Researcher: What surface does the binder cover? The target is a ribosomal protein S18 acetylase RimI-like enzyme from Micromonosporaceae, possibly one domain of it, and the binder is a 77-residue minibinder.

Target sequence: MQVIEYAESAHAVGVSAVLGSLGWEQRYIDGQLGAVARLAFSSDGCVYVATMDGHVVGYVAAVLARWNMLGQIHGLAVDPGARRGGVARALVTAAEERLRSYGARGVHVDTPVDNLLGRGFYEAIGFTQDYIMSRYYADDLDGVTYVRFY

Starting binder: REPRDRERFRRFARERGLEDRLERVFRGLAEVLGVPSAEEISDAAVAAAFRSDPEAAHVVYRNLGQASADRFFERVR

Computed backbone of the complex, before any changes:
Amino acid sequence: MQVIEYAESAHAVGVSAVLGSLGWEQRYIDGQLGAVARLAFSSDGCVYVATMDGHVVGYVAAVLARWNMLGQIHGLAVDPGARRGGVARALVTAAEERLRSYGARGVHVDTPVDNLLGRGFYEAIGFTQDYIMSRYYADDLDGVTYVRFY
Amino acid sequence: REPRDRERFRRFARERGLEDRLERVFRGLAEVLGVPSAEEISDAAVAAAFRSDPEAAHVVYRNLGQASADRFFERVR
Repeated sequence: MQVIEYAESAHAVGVSAVLGSLGWEQRYIDGQLGAVARLAFSSDGCVYVATMDGHVVGYVAAVLARWNMLGQIHGLAVDPGARRGGVARALVTAAEERLRSYGARGVHVDTPVDNLLGRGFYEAIGFTQDYIMSRYYADDLDGVTYVRFY
Repeated sequence: REPRDRERFRRFARERGLEDRLERVFRGLAEVLGVPSAEEISDAAVAAAFRSDPEAAHVVYRNLGQASADRFFERVR
């Protein structure tokens, strides 16, 4: 398994396939690919992919917020068939290393409160639950933030 | 029009001892939303950014704390 910088011409189709394997509708996949492209070009952003035998099995996109110097994991997804191989952890490590080089004080990530799998992952790799954002995703769905300070 | 909206929020913050934190909120929102000055931020702009710009939400939450931030957003939603 390798973690390398995202290159749109080489990796966009693979990232799209990973999101599709997670059940994302195409319009949300298209929106996320647009955001990924913008972050890959941004001097405050970074995007990495994980590959196995030349195939994209996951990605991470992150950005530094200058107002408080905290990074944000904008997106993180791993193909279900590549789960349990440390792929998500390796992707987060790469994003955090780049964010630290930008001067980040830490990194945070938001997820729906009912995303138990994602929450368990962040806790397992050392993130701490921070605050709840009431009705952030929908009138009946709160968001929760996880954070790691450096 | 905007000063009147700000006085409502300043009174809210004053009653809770959060006035310095609220000033940081509006400065941070100005930066995140890309407006020249914190005094130009409207309630509608804050409400729109909450749904479409997670950093605006985090400006509020990190400066006011969870309970006060929830109440702040209830006033604009």

Modeller: It covers a patch of strands and adjoining loops. One target loop presents Trp67, the strands carry Asp110, Asp130, Tyr131, Ile132 and Met133, and another loop holds Ser134, Arg135 and Tyr136. All structures and effects on binding here are computed predictions, not measurements. Each variant is compared with the reference, the best design so far.

Researcher: Take Glu31Arg with Pro54Val. In the binder, Glu31 in helix 2 rests against the target's Trp67, and Pro54 in helix 4 grazes its Gln72, Asp110 and Tyr136. Is the effect on affinity positive, negative or null?

Modeller: Negative, as predicted. The variant has no reliable bound arrangement, so its contacts are unknown and neither substitution can be blamed alone.

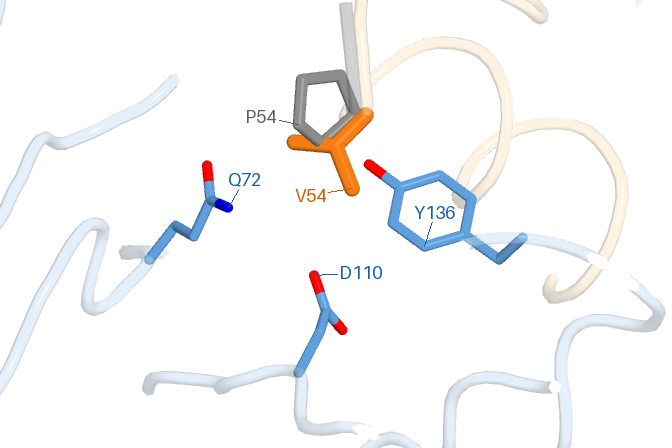
Pro54Val near target Gln72, Asp110 and Tyr136, with the old side chain gray, the new one orange and target residues blue. Dashes in these pictures mark polar contacts in a single prediction; the description keeps to bonds found in a majority of the models.

Researcher: Asp70 in binder helix 5 hydrogen-bonds to the target's Ser134. Is Asp70Gly enhancing, neutral or detrimental?

Modeller: Detrimental to predicted affinity, and the binder's placement becomes uncertain. Glycine has no side chain to make that bond, and its flexibility may also loosen the helix.

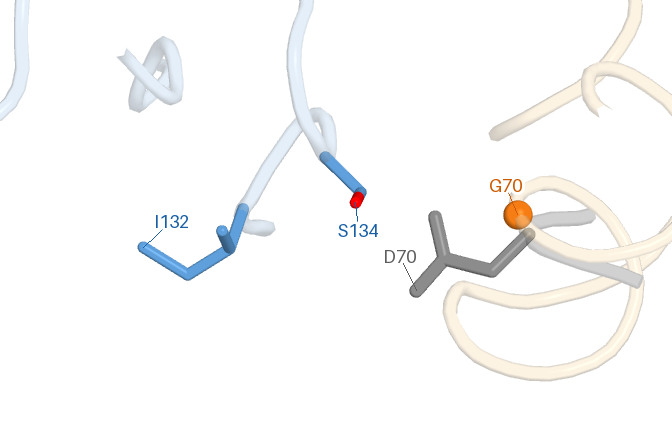
Asp70Gly near target Ile132 and Ser134.

Researcher: Arg62 in binder helix 4 lies against the target's Leu70 and Tyr131 and forms a salt bridge with its Asp130. Is the Arg62Val version a better binder?

Modeller: No, it is predicted to be much poorer, with no dependable docking. Valine is short and uncharged, so it probably loses both the salt bridge and the packing that arginine's long stem provides.

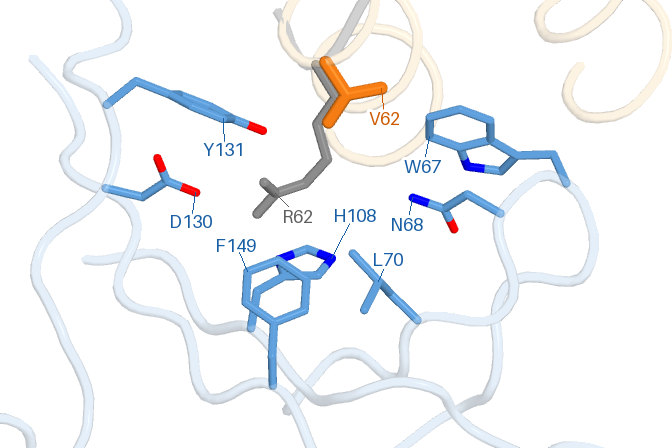
Arg62Val laid onto the earlier design's pose, near target Leu70, Asp130 and Tyr131.

Researcher: True or false: Glu31Arg with Phe50Leu would cost some binding. Glu31 touches the target's Trp67, and Phe50 in helix 3 touches its Tyr136.

Modeller: True, predicted binding drops, and the placement is unresolved. Both variants with Arg31 fare worse, perhaps because it sits near the target's positive Arg66, but each carries another substitution that could be responsible.

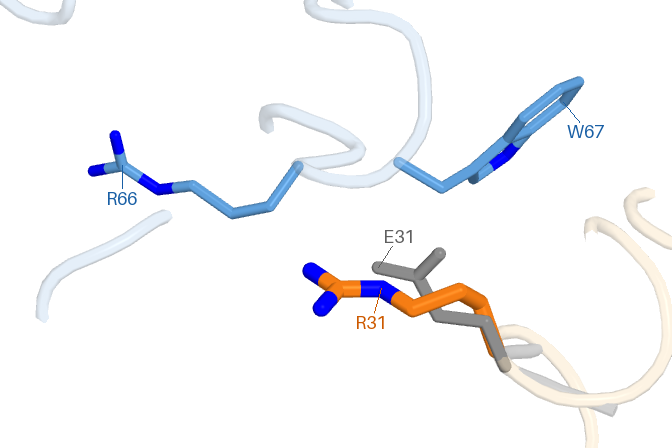
Glu31Arg near target Arg66 and Trp67.

Researcher: Is Glu31Ile, alone at that same contact with the target's Trp67, deleterious?

Modeller: No, it is predicted to be advantageous and becomes the reference. Ile31 packs against both Arg66 and Trp67 of the target. A nonpolar branch plausibly suits the indole ring and arginine's stem better than a charged group does. Elsewhere, the binder's Pro54 replaces Phe50 against target Tyr136, and its Glu55 shifts its packing from target Ala65 to Trp67.

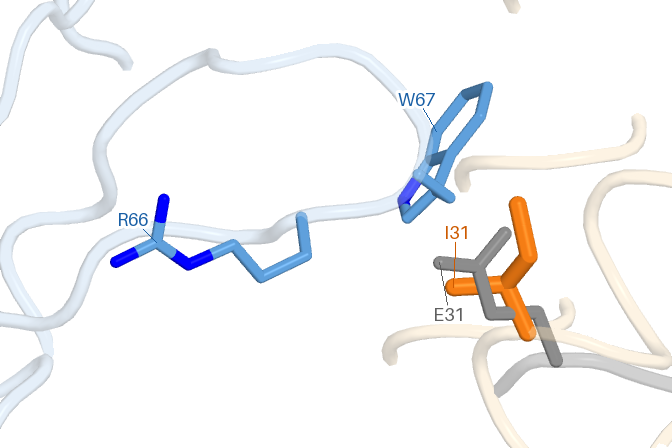
Glu31Ile near target Arg66 and Trp67.

Researcher: Now Glu55Asp with Gln66Asn. Glu55 in helix 4 hydrogen-bonds to and packs against the target's Trp67. Gln66 in helix 5 lies on the target's Tyr131 and Ile132 and hydrogen-bonds to the Ile132 backbone. Which way does affinity move?

Modeller: Sharply down in the prediction, leaving no trustworthy pose. Each substitution keeps the functional group but shortens the side chain by a carbon. Reach may matter at either position or both.

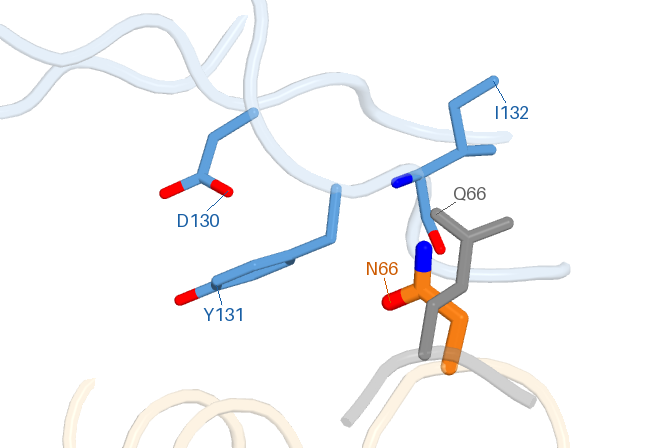
Gln66Asn laid onto the earlier design's pose, near target Tyr131 and Ile132.

Researcher: How would you classify Gly28Gln with Ala57Lys? Gly28 in helix 2 only brushes the target's Trp67, and Ala57 in helix 4 only brushes its Tyr136.

Modeller: Enhancing, by prediction, so both enter the reference. Gln28 now packs against Trp67, as does the binder's His58, while Lys57 still just skims Tyr136. Fuller cover of the tryptophan may explain the gain, though the substitutions are not separated. It comes although the binder's Tyr61 and Asp70 lose their hydrogen bonds to target Ser134, and its Arg62 leaves target Leu70.

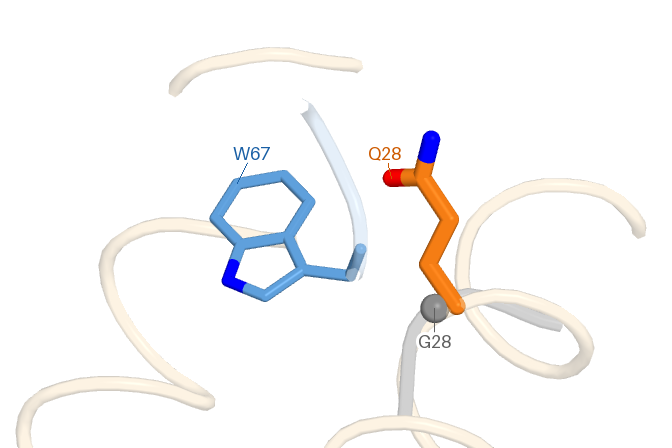
Gly28Gln beside target Trp67.

Researcher: Consider Arg4Thr, Ile31Glu and Gln66Arg. Arg4 in helix 1 has no lasting target contact, Ile31 sits on the target's Arg66 and Trp67, and Gln66 holds its Tyr131 and Ile132. Is this a better binder?

Modeller: No, a far poorer one in the prediction, and its position is uncertain. Restoring Glu31 undoes an earlier gain, and arginine may fit badly where the binder's Gln66 meets the backbone. Their shares cannot be told apart.

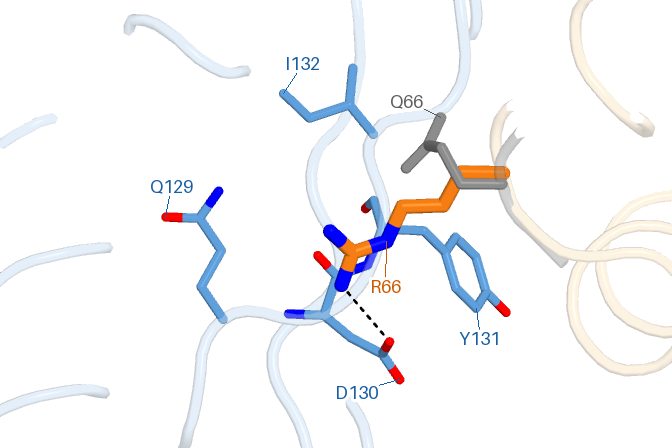
Gln66Arg near target Asp130, Tyr131 and Ile132.

Researcher: Glu74 in binder helix 5 makes no persistent contact with the target. True or false: Glu74Asp would cost binding.

Modeller: True, and the predicted loss is large. Asp74 makes no persistent contact either, while the binder's Ile31 loses target Arg66 and its His58 loses target Trp67. The local contacts do not explain this, although aspartate is generally less favorable in helices.

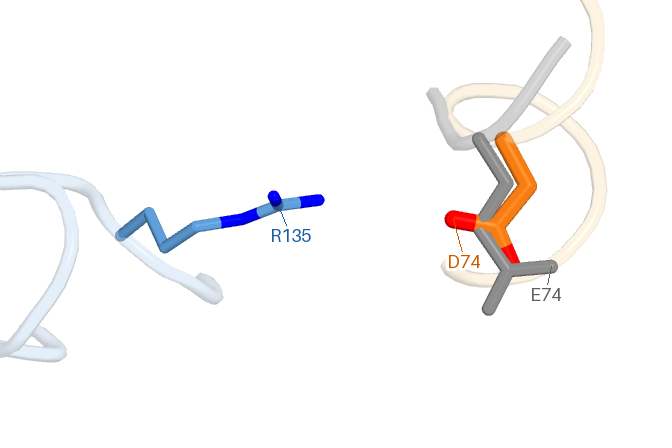
Glu74Asp near target Arg135.

Researcher: In the reference, Arg62 packs against the target's Trp67 and Tyr131, hydrogen-bonds to Tyr131 and pairs with Asp130. Is Arg62Pro deleterious?

Modeller: Yes, severely so in the prediction, with no convincing docking. Like valine, proline lacks arginine's reach and charge. It also lacks a backbone amide hydrogen, so it may distort helix 4.

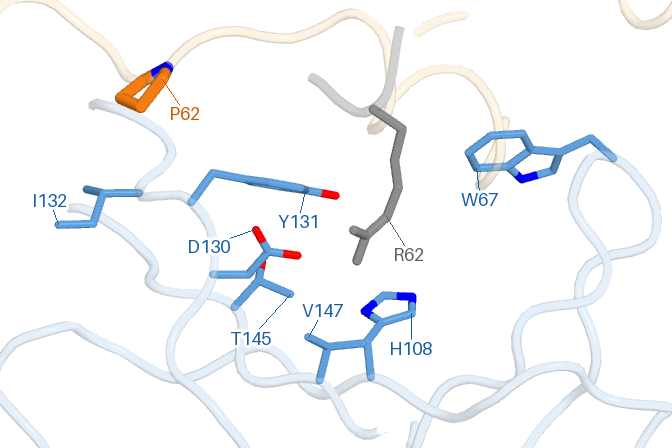
Arg62Pro laid onto the earlier design's pose, near target Trp67, Asp130 and Tyr131.

Researcher: Gln66Asp replaces the glutamine that lies on the target's Tyr131 and bonds to its Ile132 backbone. Positive, negative or null?

Modeller: Strongly negative for predicted affinity, and no firm pose emerges. This variant isolates the position. Aspartate is shorter, cannot donate a hydrogen bond as an amide can, and brings negative charge near the target's Asp130. Any of these could contribute.

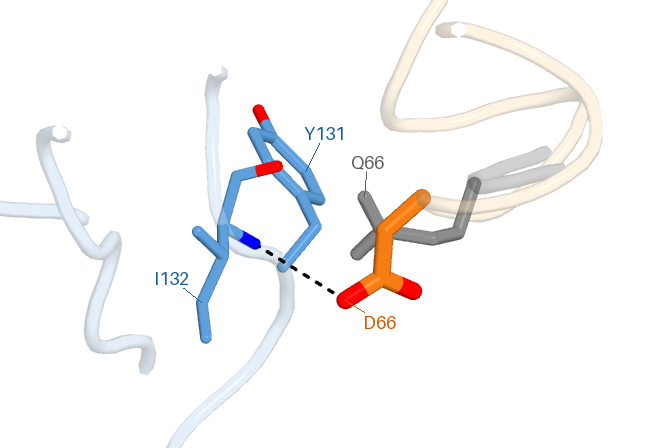
Gln66Asp near target Tyr131 and Ile132.

Researcher: Classify Pro54Val, Glu55Val and Gln66His together. Pro54 rests on the target's Tyr136, Glu55 bonds to its Trp67, and Gln66 meets its Tyr131 and Ile132.

Modeller: Highly detrimental, as computed, with the placement again in doubt. Valine cannot make Glu55's hydrogen bond, and histidine's rigid ring may not reproduce glutamine's geometry, but no single cause is established.

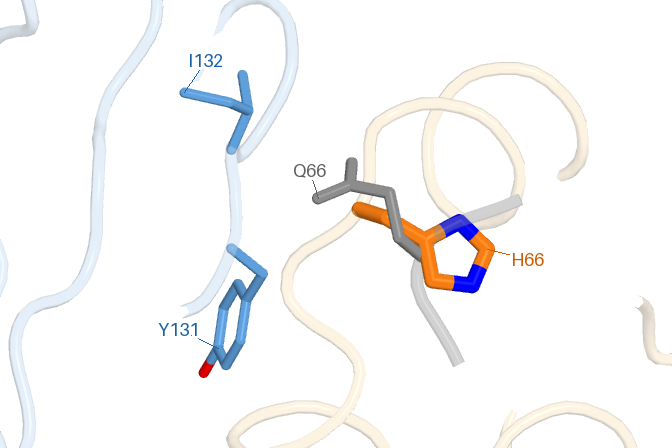
Gln66His near target Tyr131 and Ile132.

Researcher: Arg71 in binder helix 5 has no stable target contact. Does Arg71Glu make a better binder?

Modeller: No, the two are predicted to be about on par, so the reference stays. Glu71 also stays clear of the target, which probably explains why reversing the charge matters so little.

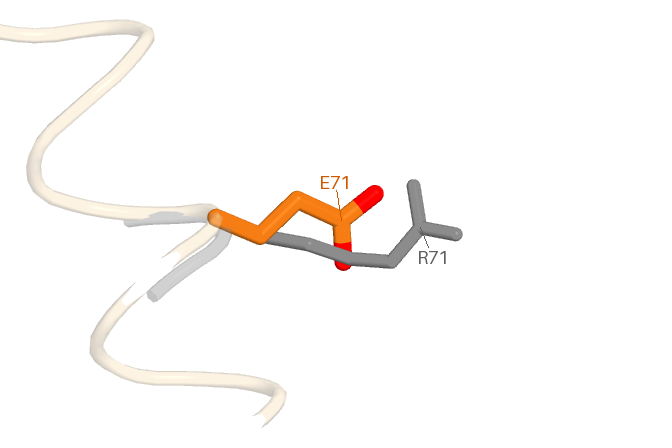
Arg71Glu, with no target residue close enough to draw.

Researcher: The binder's Asp70 now only grazes the target's Ile132 and Ser134. True or false: Asp70Asn would cost binding.

Modeller: False, it gains predicted binding and becomes the reference. Asn70 hydrogen-bonds to the backbone of Ile132 and Ser134 and packs against Ser134. Its amide can both donate and accept, which likely suits exposed backbone better than aspartate's carboxylate or glycine's lack of a side chain. Meanwhile, the binder's Pro54 loses its packing on target Tyr136, and its His58 on target Trp67.

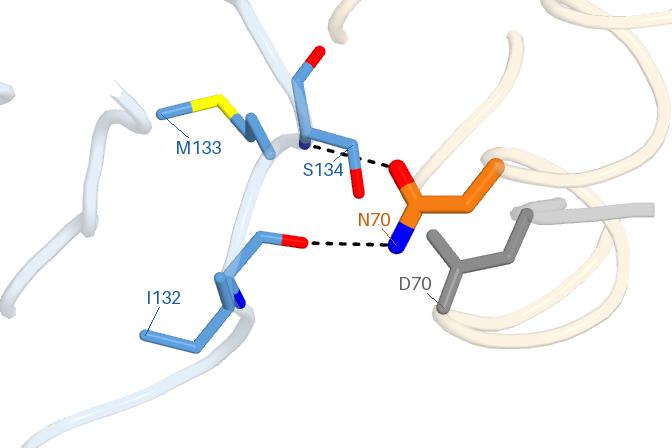
Asp70Asn beside target Ile132, Met133 and Ser134.

Researcher: Is Ile31Asn with Val59Ile deleterious? Ile31 covers the target's Arg66 and Trp67, and Val59 in helix 4 also touches Trp67.

Modeller: Yes, predicted binding falls a long way. Asn31 hardly reaches Trp67, whereas Ile59 still packs against it. Lost nonpolar cover at position 31 is the likelier cause, though the extra bulk of Ile59 could also matter.

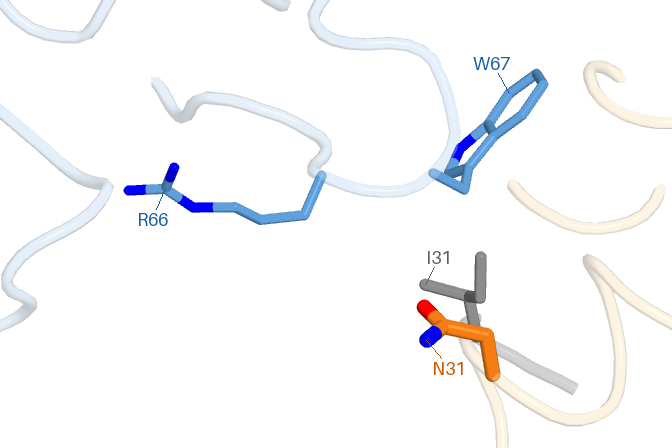
Ile31Asn near target Arg66 and Trp67.

Researcher: What is the effect of Val32Thr with Glu55Asp? Val32 in helix 2 packs against the target's Trp67, and Glu55 both packs against and hydrogen-bonds to it.

Modeller: Negative, by a wide predicted margin. Thr32 only skims Trp67. Asp55 loses the hydrogen bond and merely brushes the target's Ala65, Trp67 and Gln72. One side chain becomes more polar and the other shorter, and together they seem to loosen the hold on the tryptophan.

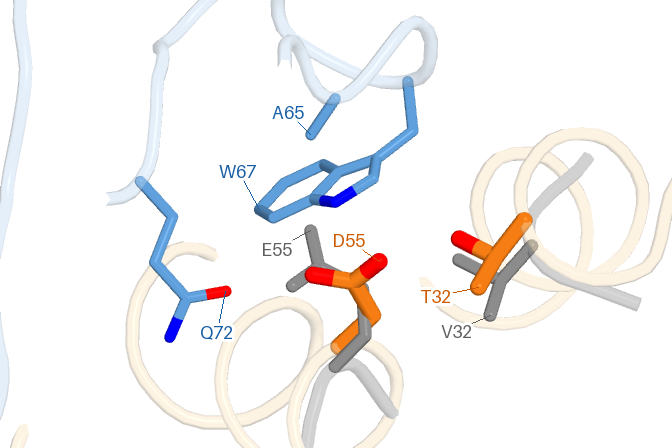
Glu55Asp and Val32Thr near target Ala65, Trp67 and Gln72.

Researcher: And Glu55Asn with Arg62Tyr? Glu55 bonds to the target's Trp67, while Arg62 contacts its Trp67, Tyr131 and Asp130. Enhancing, neutral or detrimental?

Modeller: Markedly detrimental in the prediction. Asn55 makes only glancing contact with Trp67. Tyr62 packs against the target's Trp67 and Asn68 and hydrogen-bonds to its Arg105, but the Asp130 salt bridge and the Tyr131 contacts are gone. The new contacts apparently cannot offset the combined losses.

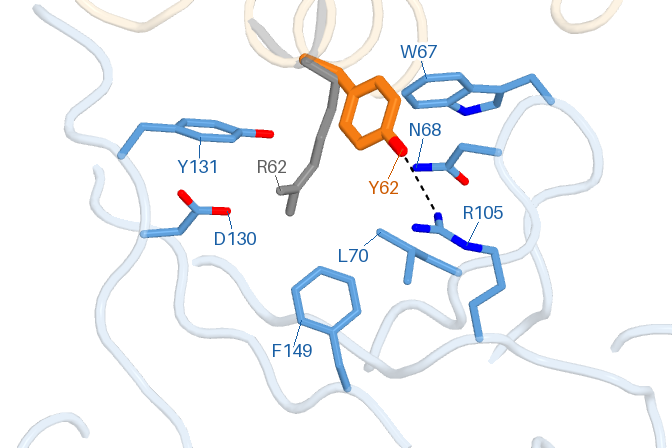
Arg62Tyr near target Trp67, Asn68, Arg105, Asp130 and Tyr131.

Researcher: Take Pro3Arg in helix 1, Leu64Phe in helix 4 and Arg75Leu in helix 5. None of the old residues keeps contact with the target. Is this version a better binder?

Modeller: Yes, it is predicted to be better and becomes the reference. The new residues keep no contact either, so the interface does not explain the gain. An effect on the binder's own fold is possible, but no substitution can be singled out.

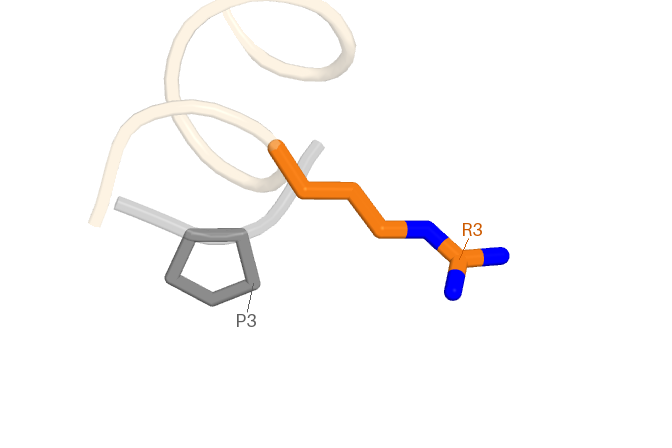
Pro3Arg, with no target residue close enough to draw.

Researcher: Which design comes out best overall?

Modeller: That one, carrying Pro3Arg, Gly28Gln, Glu31Ile, Ala57Lys, Leu64Phe, Asp70Asn and Arg75Leu. Its interface is modelled with confidence, and its predicted binding is far better than the starting design's.

Final binder: RERRDRERFRRFARERGLEDRLERVFRQLAIVLGVPSAEEISDAAVAAAFRSDPEAKHVVYRNFGQASANRFFELVR

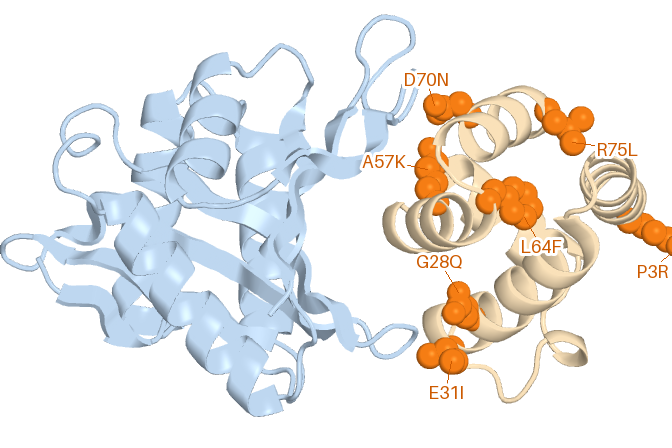
The final complex, with the target pale blue, the binder pale orange and side chains that differ from the start as orange spheres.

Researcher: So what does this target want from a binder?

Modeller: The predictions favor close cover of the target's Trp67, with nonpolar side chains at binder positions 31, 32 and 59, Gln28 alongside, and a glutamate at 55 long enough to hydrogen-bond. Along the strands, they favor Arg62, whose length and charge reach target Tyr131 and Asp130, and neutral amides facing the backbone: Gln66 at target Ile132, and Asn70 at Ile132 and Ser134.

The binder's His58 hydrogen-bonds to target Asp110 and Tyr131, and its Tyr61 packs against Tyr131 and Met133, though no variant tests either. At the edge, its Lys57 ends up against target Tyr136, while Glu74 and Arg77 form salt bridges with target Arg135 and Asp139, respectively.

The predictions argue against replacing Arg62 or Gln66, putting glycine at 70, or shortening Glu74. They also disfavor polar residues at 31 and 32 and shorter ones at 55, though much of that evidence comes from combined substitutions. Even a conservative substitution can be costly in these predictions, so the length of a side chain deserves as much attention as its chemistry.